Researcher: A leucine flanked by glycines in a loop marks this site on the target, an SRPBCC family protein from Actinomycetota.

The target sequence is: MKVSGERDFQAPRGTVWQVLNDPAQMARMMPGVESFDIQDDKHWRAHVKIPLGLGGLRMSIDFEKAEEREPDFAKLHAKGNGVGAIMNMDTSFHLIEADGGAGTHMNWEAEVHILGPVASMGQRVLQPIVNQQVAQVLGALDKQVQEAEGMTSGGQGDAGTSEPTSTEDT

The starting minibinder, 73 residues long, is: SNYDFDFEELEISEEEFYRIARRLRRRFDNGELSFDELLEYVKRRLGLDPDDDYELQRLYGIAIYIFYYLENQ

Here is the predicted structure of the unmutated complex.
């Protein structure tokens, strides 16, 4: 399965790069993440629930930074394993300055290979799940980029509520 | 494509596995069996507790392998 798209951010390219290149923030972008283990600067592992059926299928996903050209290009490999399910994914993005450096335009693509018995469900069942996961990751990315930009400007209302240090003030 | 079933890892007898598949064959072939309905059937038939993490993943394994079997038979 091949998915791709574009997205614009109201933040400098360096800010977007920092969010995308931070494994801890990557963990917050993953829908259904239950735990996230940073193994080294190029390898990390996530335990996630995939929204297949009511309870969710657990998978362990190993990530590798395959290529990195700061601040404008990165490529990631991911290998997932769950009962009856294997996933291989190649993801890349390009970041381009916009609005005189105040904004960022991103081109991204992913190639997802689903293997094992779960693949017998076919693309008509699996494609919507992939699309939903991608949409949730991109939405979380928008929020984290806005939070990172708000912190550099000191904006109170732009700070996310996911890190409650002063929840009583909002 | 062709995956051997590990009935021991799934903690299900070969006989019970194929009995479930035979019971669901008609609904599956008629397009009348969703994956959620398959999960629910297997859960009830085998008395699996979806609140127990181990049993939940065992349920998924059995259901996915039944789906694979029915699709490729």
């Amino acid at each position: 399965m091949k998915v791709s798209g574009e997205r614009d951010f109201q933040a400098p390219r360096g800010t977007v790069w920092q969010v995308l290149n931070d494994p801890a923030q990557m963990a917050r972008m993953m829908p259904g993440v239950e735990s996230f283990d940073i193994q080294d600067d190029k390898h990390w592992r996530a335990h996630v629930k995939i929204p297949l059926g009511l309870g969710g299928l657990r998978m362990s996903i190993d990530f590798e930074k395959a290529e990195e050209r700061e601040p404008d290009f990165a490529k990631l490999h991911a290998k997932g394993n769950g009962v009856g399910a294997i996933m291989n994914m190649d993801t890349s993005f390009h970041l381009i300055e916009a609005d005189g450096g105040a904004g960022t335009h991103m081109n991204w693509e992913a190639e997802v290979h689903i293997l094992g018995p779960v693949a017998s469900m076919g693309q008509r069942v699996l494609q919507p799940i992939v699309n939903q996961q991608v949409a949730q990751v991109l939405g979380a990315l928008d929020k984290q980029v806005q939070e990172a930009e708000g912190m550099t400007s000191g904006g109170q209302g732009d700070a996310g509520t996911s890190e409650p240090t002063s929840t009583e003030d909002t | 494509s062709n995956y051997d079933f590990d009935f021991e890892e799934l903690e299900i007898s070969e006989e019970e596995f194929y009995r479930i598949a035979r019971r669901l064959r008609r609904r599956f072939d008629n397009g009348e069996l969703s994956f959620d309905e398959l999960l629910e059937y297997v859960k009830r038939r085998l008395g699996l507790d979806p609140d127990d993490d181990y049993e939940l993943q065992r349920l998924y394994g059995i259901a996915i392998y039944i789906f694979y079997y029915l699709e490729n038979q």

How do they meet?

Modeller: Binder helices 2 and 3 lie against the target's loop around Leu54, the adjoining strand, and a helical patch from Pro117 to Met121. All structures and binding effects here are computed and would need confirming by experiment.

Researcher: Binder Leu10, in a loop, grazes target Val83, and Leu39, in helix 2, grazes target Gly53 and Leu54. Does Leu10 to Gln with Leu39 to Met help or harm?

Modeller: It harms predicted binding, so the starting design stays. No reliable pose emerges, and such faint original contacts don't explain the loss.

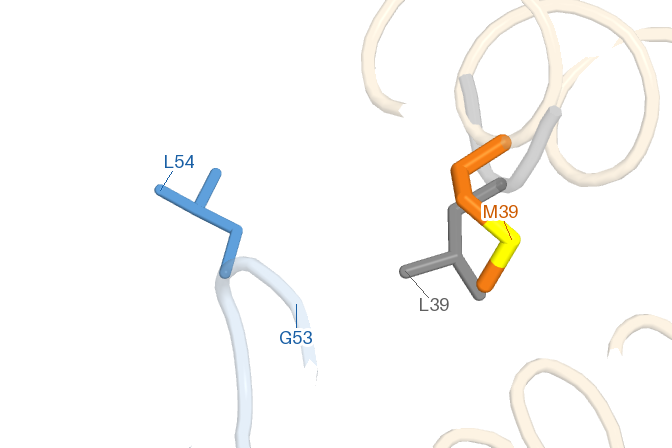
Binder Leu39 to Met beside target Gly53 and Leu54, with the old side chain gray, the new one orange and target residues blue. The close-ups each come from a single predicted structure, whose polar contacts are dashed; the text follows the consensus of the predictions, so the two can differ.

Researcher: Binder Phe67, in helix 3, rests against target Ser120 and Met121. How does Phe67 to Asn compare with the starting design?

Modeller: It outperforms it in predicted affinity and is carried forward. Asn67 hydrogen-bonds to target Ser120, and binder Tyr65 gains contact with target Gly84. The serine probably favors a polar partner, which phenylalanine's ring cannot provide.

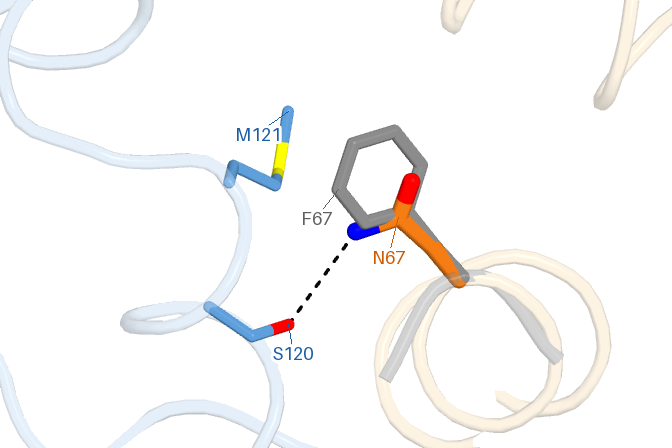
Binder Phe67 to Asn beside target Ser120 and Met121.

Researcher: In helix 3, binder Leu56 touches target Leu54 and Gly55, while Tyr65 touches target Gly84 and Pro117. Is Leu56 to Phe with Tyr65 to Trp an improvement?

Modeller: No, a large predicted regression, with no dependable placement. Bigger rings may crowd the target's backbone, though either replacement could be responsible.

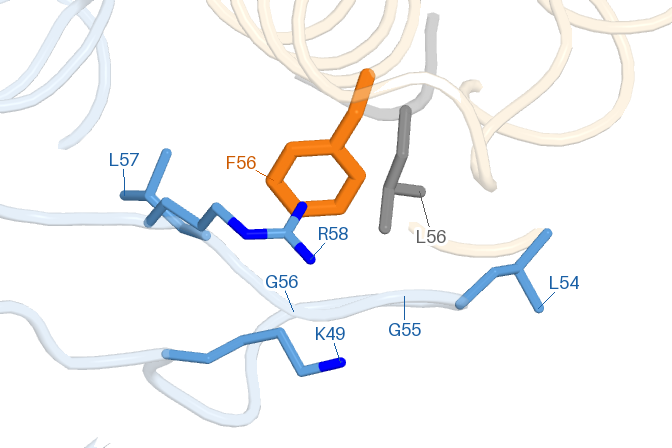
Binder Leu56 to Phe near target Lys49 and Leu54 through Arg58.

Researcher: Also in helix 3, binder Asp53 forms a salt bridge with target Lys49, near the like-charged Glu34. Binder Tyr60 lies against target Leu52, Gly56 and Leu57 and hydrogen-bonds to the Gly53 and Gly56 backbone. Does Asp53 to Ser with Tyr60 to Arg gain affinity?

Modeller: No, predicted affinity drops sharply, and the pose is uncertain. Losing the ring and the salt bridge could each matter, as could bringing positive charge near target Lys49 and Arg58.

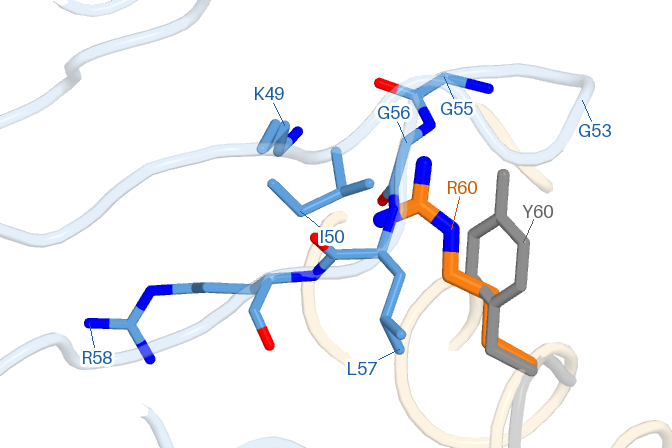
Binder Tyr60 to Arg near target Lys49, Gly53, Gly56, Leu57 and Arg58.

Researcher: Binder Gln57, in helix 3, contacts target Leu57 and Arg58 and hydrogen-bonds to the Gly56 and Arg58 backbone. Does Gln57 to Leu, with Leu56 to Ala beside the target's loop, improve complementarity?

Modeller: No, modelled binding worsens greatly, leaving no clear arrangement. Leucine's side chain cannot hydrogen-bond to the strand, and alanine offers the loop less surface, so both may contribute.

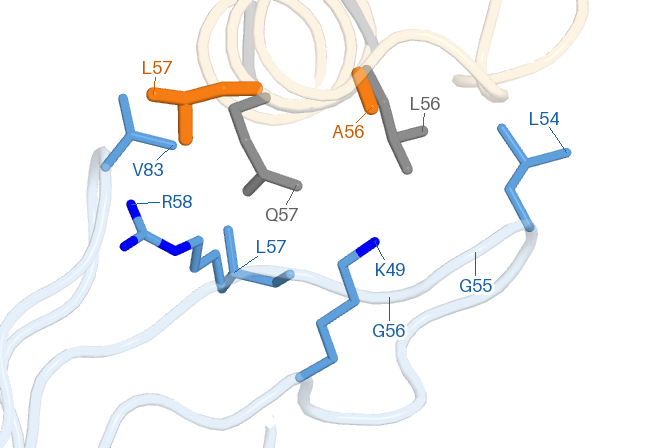
Binder Gln57 to Leu and Leu56 to Ala near target Leu54 through Arg58.

Researcher: Binder Leu56 and Tyr60 both lean on the target's glycine-rich stretch. True or false: with Leu56 to Lys and Tyr60 to Ser, predicted binding falls below the best design so far.

Modeller: True, far below, and no convincing complex forms. Serine is probably too short to replace tyrosine's contacts, but the lysine's share is unknown.

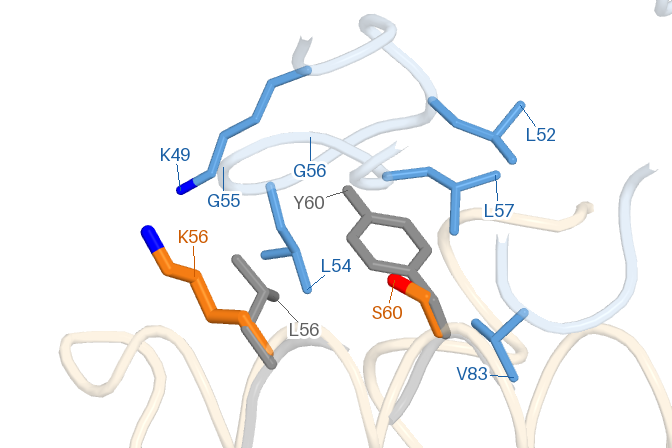
Binder Tyr60 to Ser and Leu56 to Lys near target Leu52 and Leu54 through Leu57.

Researcher: Binder Leu39 now sits against target Leu54, and Tyr65 against target Gly84 and Pro117. Tell me plainly whether Leu39 to Ile with Tyr65 to Trp helps or harms.

Modeller: It severely harms computed binding, and the pose is unresolved. Both variants containing Trp65 fare badly, suggesting limited room there, although neither isolates it.

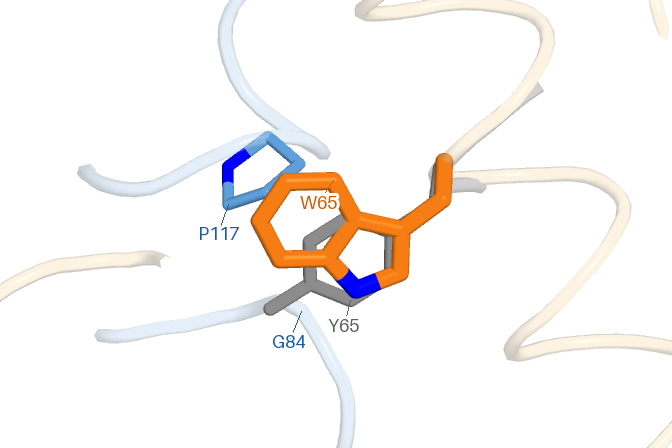
Binder Tyr65 to Trp beside target Gly84 and Pro117.

Researcher: Binder Ile64, in helix 3, nestles among target Leu57, Gly84, Pro117 and Val118. How does Ile64 to Arg, with Leu56 to Asp beside target Leu54 and Gly55, compare with the best design so far?

Modeller: It falls far short in predicted affinity, with no trustworthy pose. Both replacements put charge against largely nonpolar surfaces, where shedding water is likely costly.

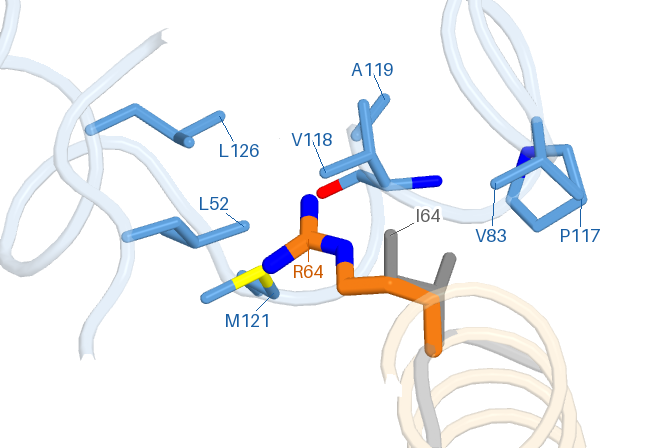
Binder Ile64 to Arg near target Leu52, Val83, Pro117, Val118 and Met121.

Researcher: Binder Tyr60 holds the target's loop, and Ile64 meets target Pro117 and Val118. Is Tyr60 to Ile with Ile64 to Met an improvement?

Modeller: No, a major predicted regression, without a settled binding mode. Hydrophobicity alone seems insufficient: isoleucine lacks tyrosine's hydroxyl, and methionine changes the packing shape. Their effects can't be separated.

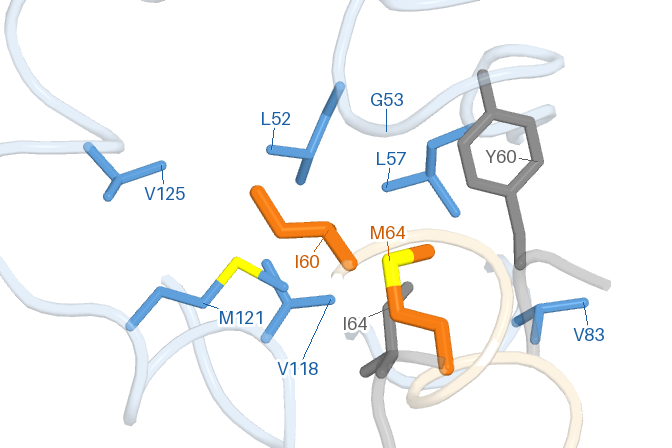
Binder Ile64 to Met and Tyr60 to Ile near target Leu52, Gly53, Leu57, Val118 and Met121.

Researcher: Binder Gly61, in helix 3, just brushes target Val83. Does Gly61 to Asp gain affinity?

Modeller: No, expected affinity falls steeply, and the binder has no assured position. Glycine probably permits a close approach that a charged side chain beside valine would obstruct.

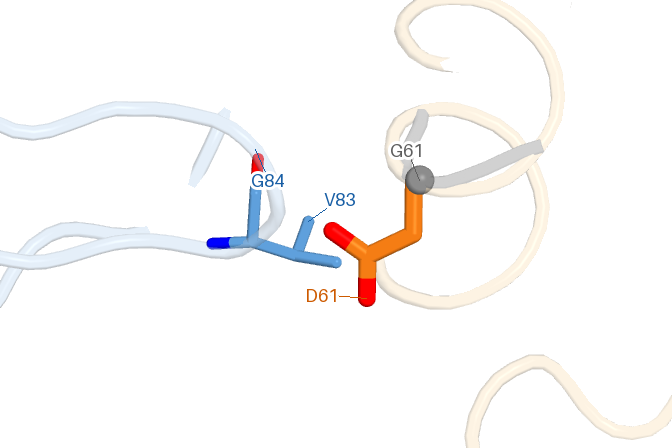
Binder Gly61 to Asp beside target Val83 and Gly84.

Researcher: In helix 2, binder Phe35 contacts target Leu52 and Met121, while Asp36 hardly reaches target Gly53. Does Phe35 to Leu with Asp36 to Ile improve complementarity?

Modeller: Yes, predicted binding improves, and both are kept. Leu35 retains those partners and adds target Val125, while Ile36 covers target Gly53 and Leu54. Binder Leu39 gains target Gly53, binder Tyr60 bonds to the target's Gly55 backbone, and binder Ile64 trades target Leu57 for Met121. A closer nonpolar fit around the loop is plausible, but neither replacement earns sole credit.

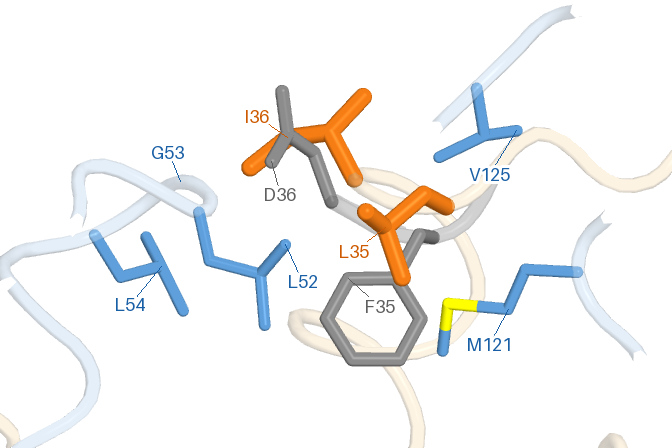
Binder Phe35 to Leu and Asp36 to Ile near target Leu52, Gly53, Leu54, Met121 and Val125.

Researcher: Binder Tyr54, in helix 3, has no lasting target contact, while Asn67 hydrogen-bonds to target Ser120 and touches Met121. True or false: Tyr54 to Arg with Asn67 to Trp weakens predicted binding.

Modeller: False; it is predicted to bind better, and both carry forward. Trp67 lies against target Ser120 and Met121 and hydrogen-bonds to the serine's backbone, while Arg54 makes no consistent contact. Tryptophan may combine phenylalanine's packing with asparagine's ability to donate a hydrogen bond, though an indirect contribution from Arg54 remains possible.

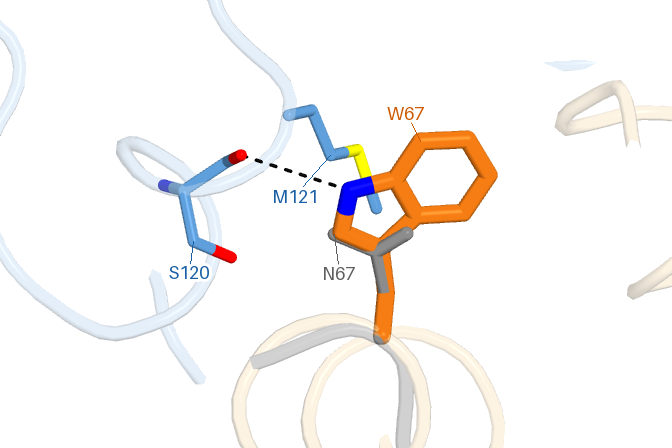
Binder Asn67 to Trp beside target Ser120 and Met121.

Researcher: Binder Leu39 contacts target Gly53 and Leu54, and Tyr68, in helix 3, covers target Pro117 and Ser120. Does Leu39 to Phe with Tyr68 to Ser help or harm?

Modeller: It greatly harms modelled binding, and no firm pose results. Phenylalanine might crowd the loop, while serine gives up a ring against proline, generally a favorable pairing.

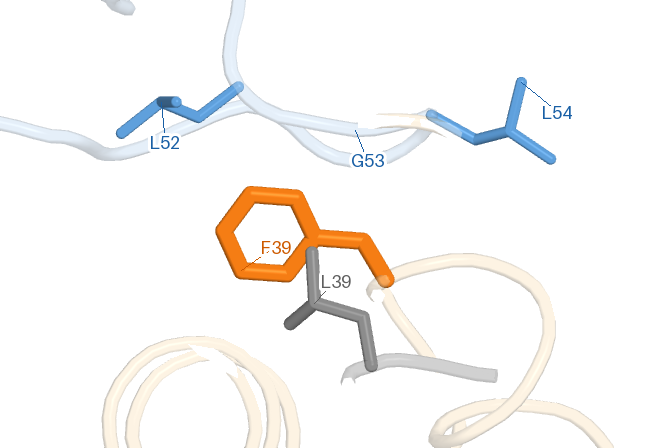
Binder Leu39 to Phe beside target Leu52, Gly53 and Leu54.

Researcher: Binder Glu40, in helix 2, skims target Leu54. How does Glu40 to Gly, with Tyr68 to Glu over target Pro117 and Ser120, compare with the best design so far?

Modeller: Its predicted affinity falls far short, and its placement is unclear. Losing Tyr68 is again a suspect, but glycine could also loosen helix 2.

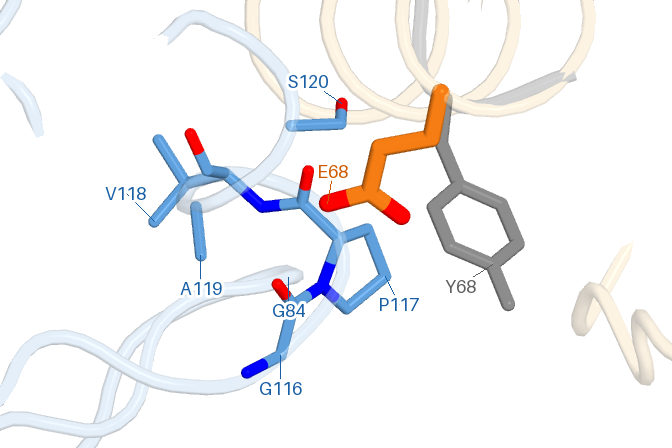
Binder Tyr68 to Glu near target Gly84 and Gly116 through Ser120.

Researcher: Binder Ile64 now touches target Pro117, Val118 and Met121. Is Ile64 to Val an improvement?

Modeller: No, a predicted regression. Valine keeps those partners and adds target Gly84, but binder Tyr68 loses target Ser120. The smaller side chain may fill the space less well and shift the helix.

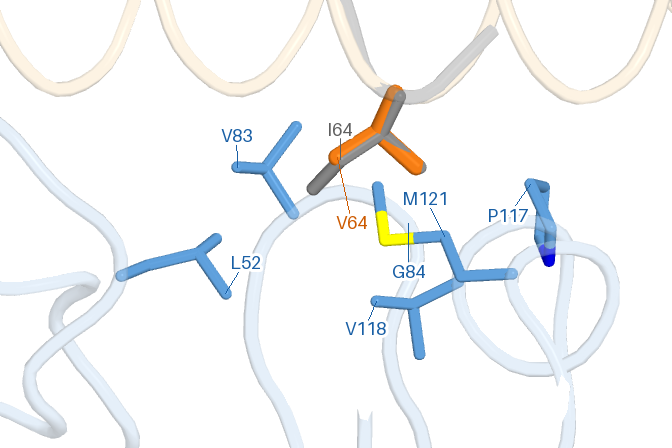
Binder Ile64 to Val near target Gly84, Pro117, Val118 and Met121.

Researcher: Binder Leu39 still rests on target Gly53 and Leu54. Does Leu39 to Val gain affinity?

Modeller: No, computed affinity drops heavily, with no reliable pose. Valine may be too short to reach the loop, and it suits helices less well. Variants with Met, Ile or Phe here also lose, consistent with a preference for leucine's shape, though each carries another replacement.

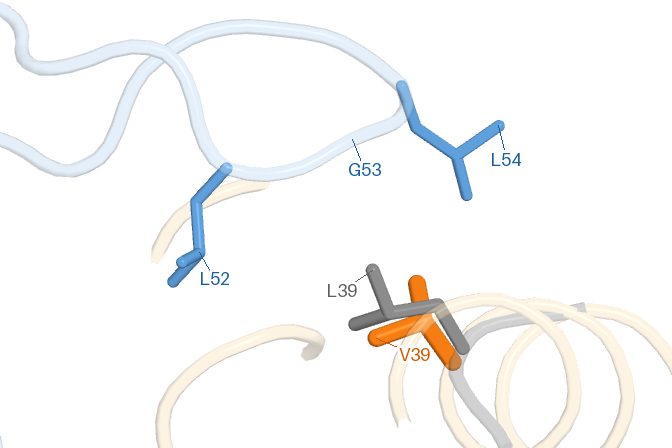
Binder Leu39 to Val beside target Leu52, Gly53 and Leu54.

Researcher: Which design is best overall?

Modeller: The one combining Phe35 to Leu, Asp36 to Ile, Tyr54 to Arg and Phe67 to Trp, reached by way of Asn. It has a confidently modelled interface and is predicted to bind far better than the start.

Its sequence is: SNYDFDFEELEISEEEFYRIARRLRRRFDNGELSLIELLEYVKRRLGLDPDDDRELQRLYGIAIYIWYYLENQ

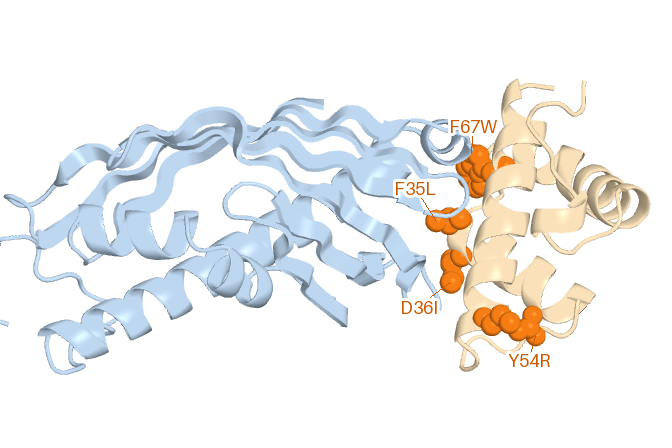
The whole final complex, with the target pale blue, the binder pale orange and side chains that differ from the start as orange spheres.

Researcher: What does this target want from a binder?

Modeller: The predictions favor aliphatic side chains around the target's glycine-rich loop, supplied by binder Leu35, Ile36, Leu39 and Leu56. They also favor hydrogen bonds to the loop and strand backbone from binder Tyr60 and Gln57, with Asp53 pairing with target Lys49 and Arg58. On the target's helical patch, they favor binder Ile64, tyrosines at 65 and 68 against target Pro117, and a hydrogen-bond donor at binder position 67, tryptophan in the best design.

The clearest things to avoid are valine at binder positions 39 or 64 and aspartate at 61. With less certainty, because the replacements come in pairs, the predictions also discourage removing Tyr60, Gln57 or Tyr68, enlarging Tyr65, and placing charge at 56 or 64.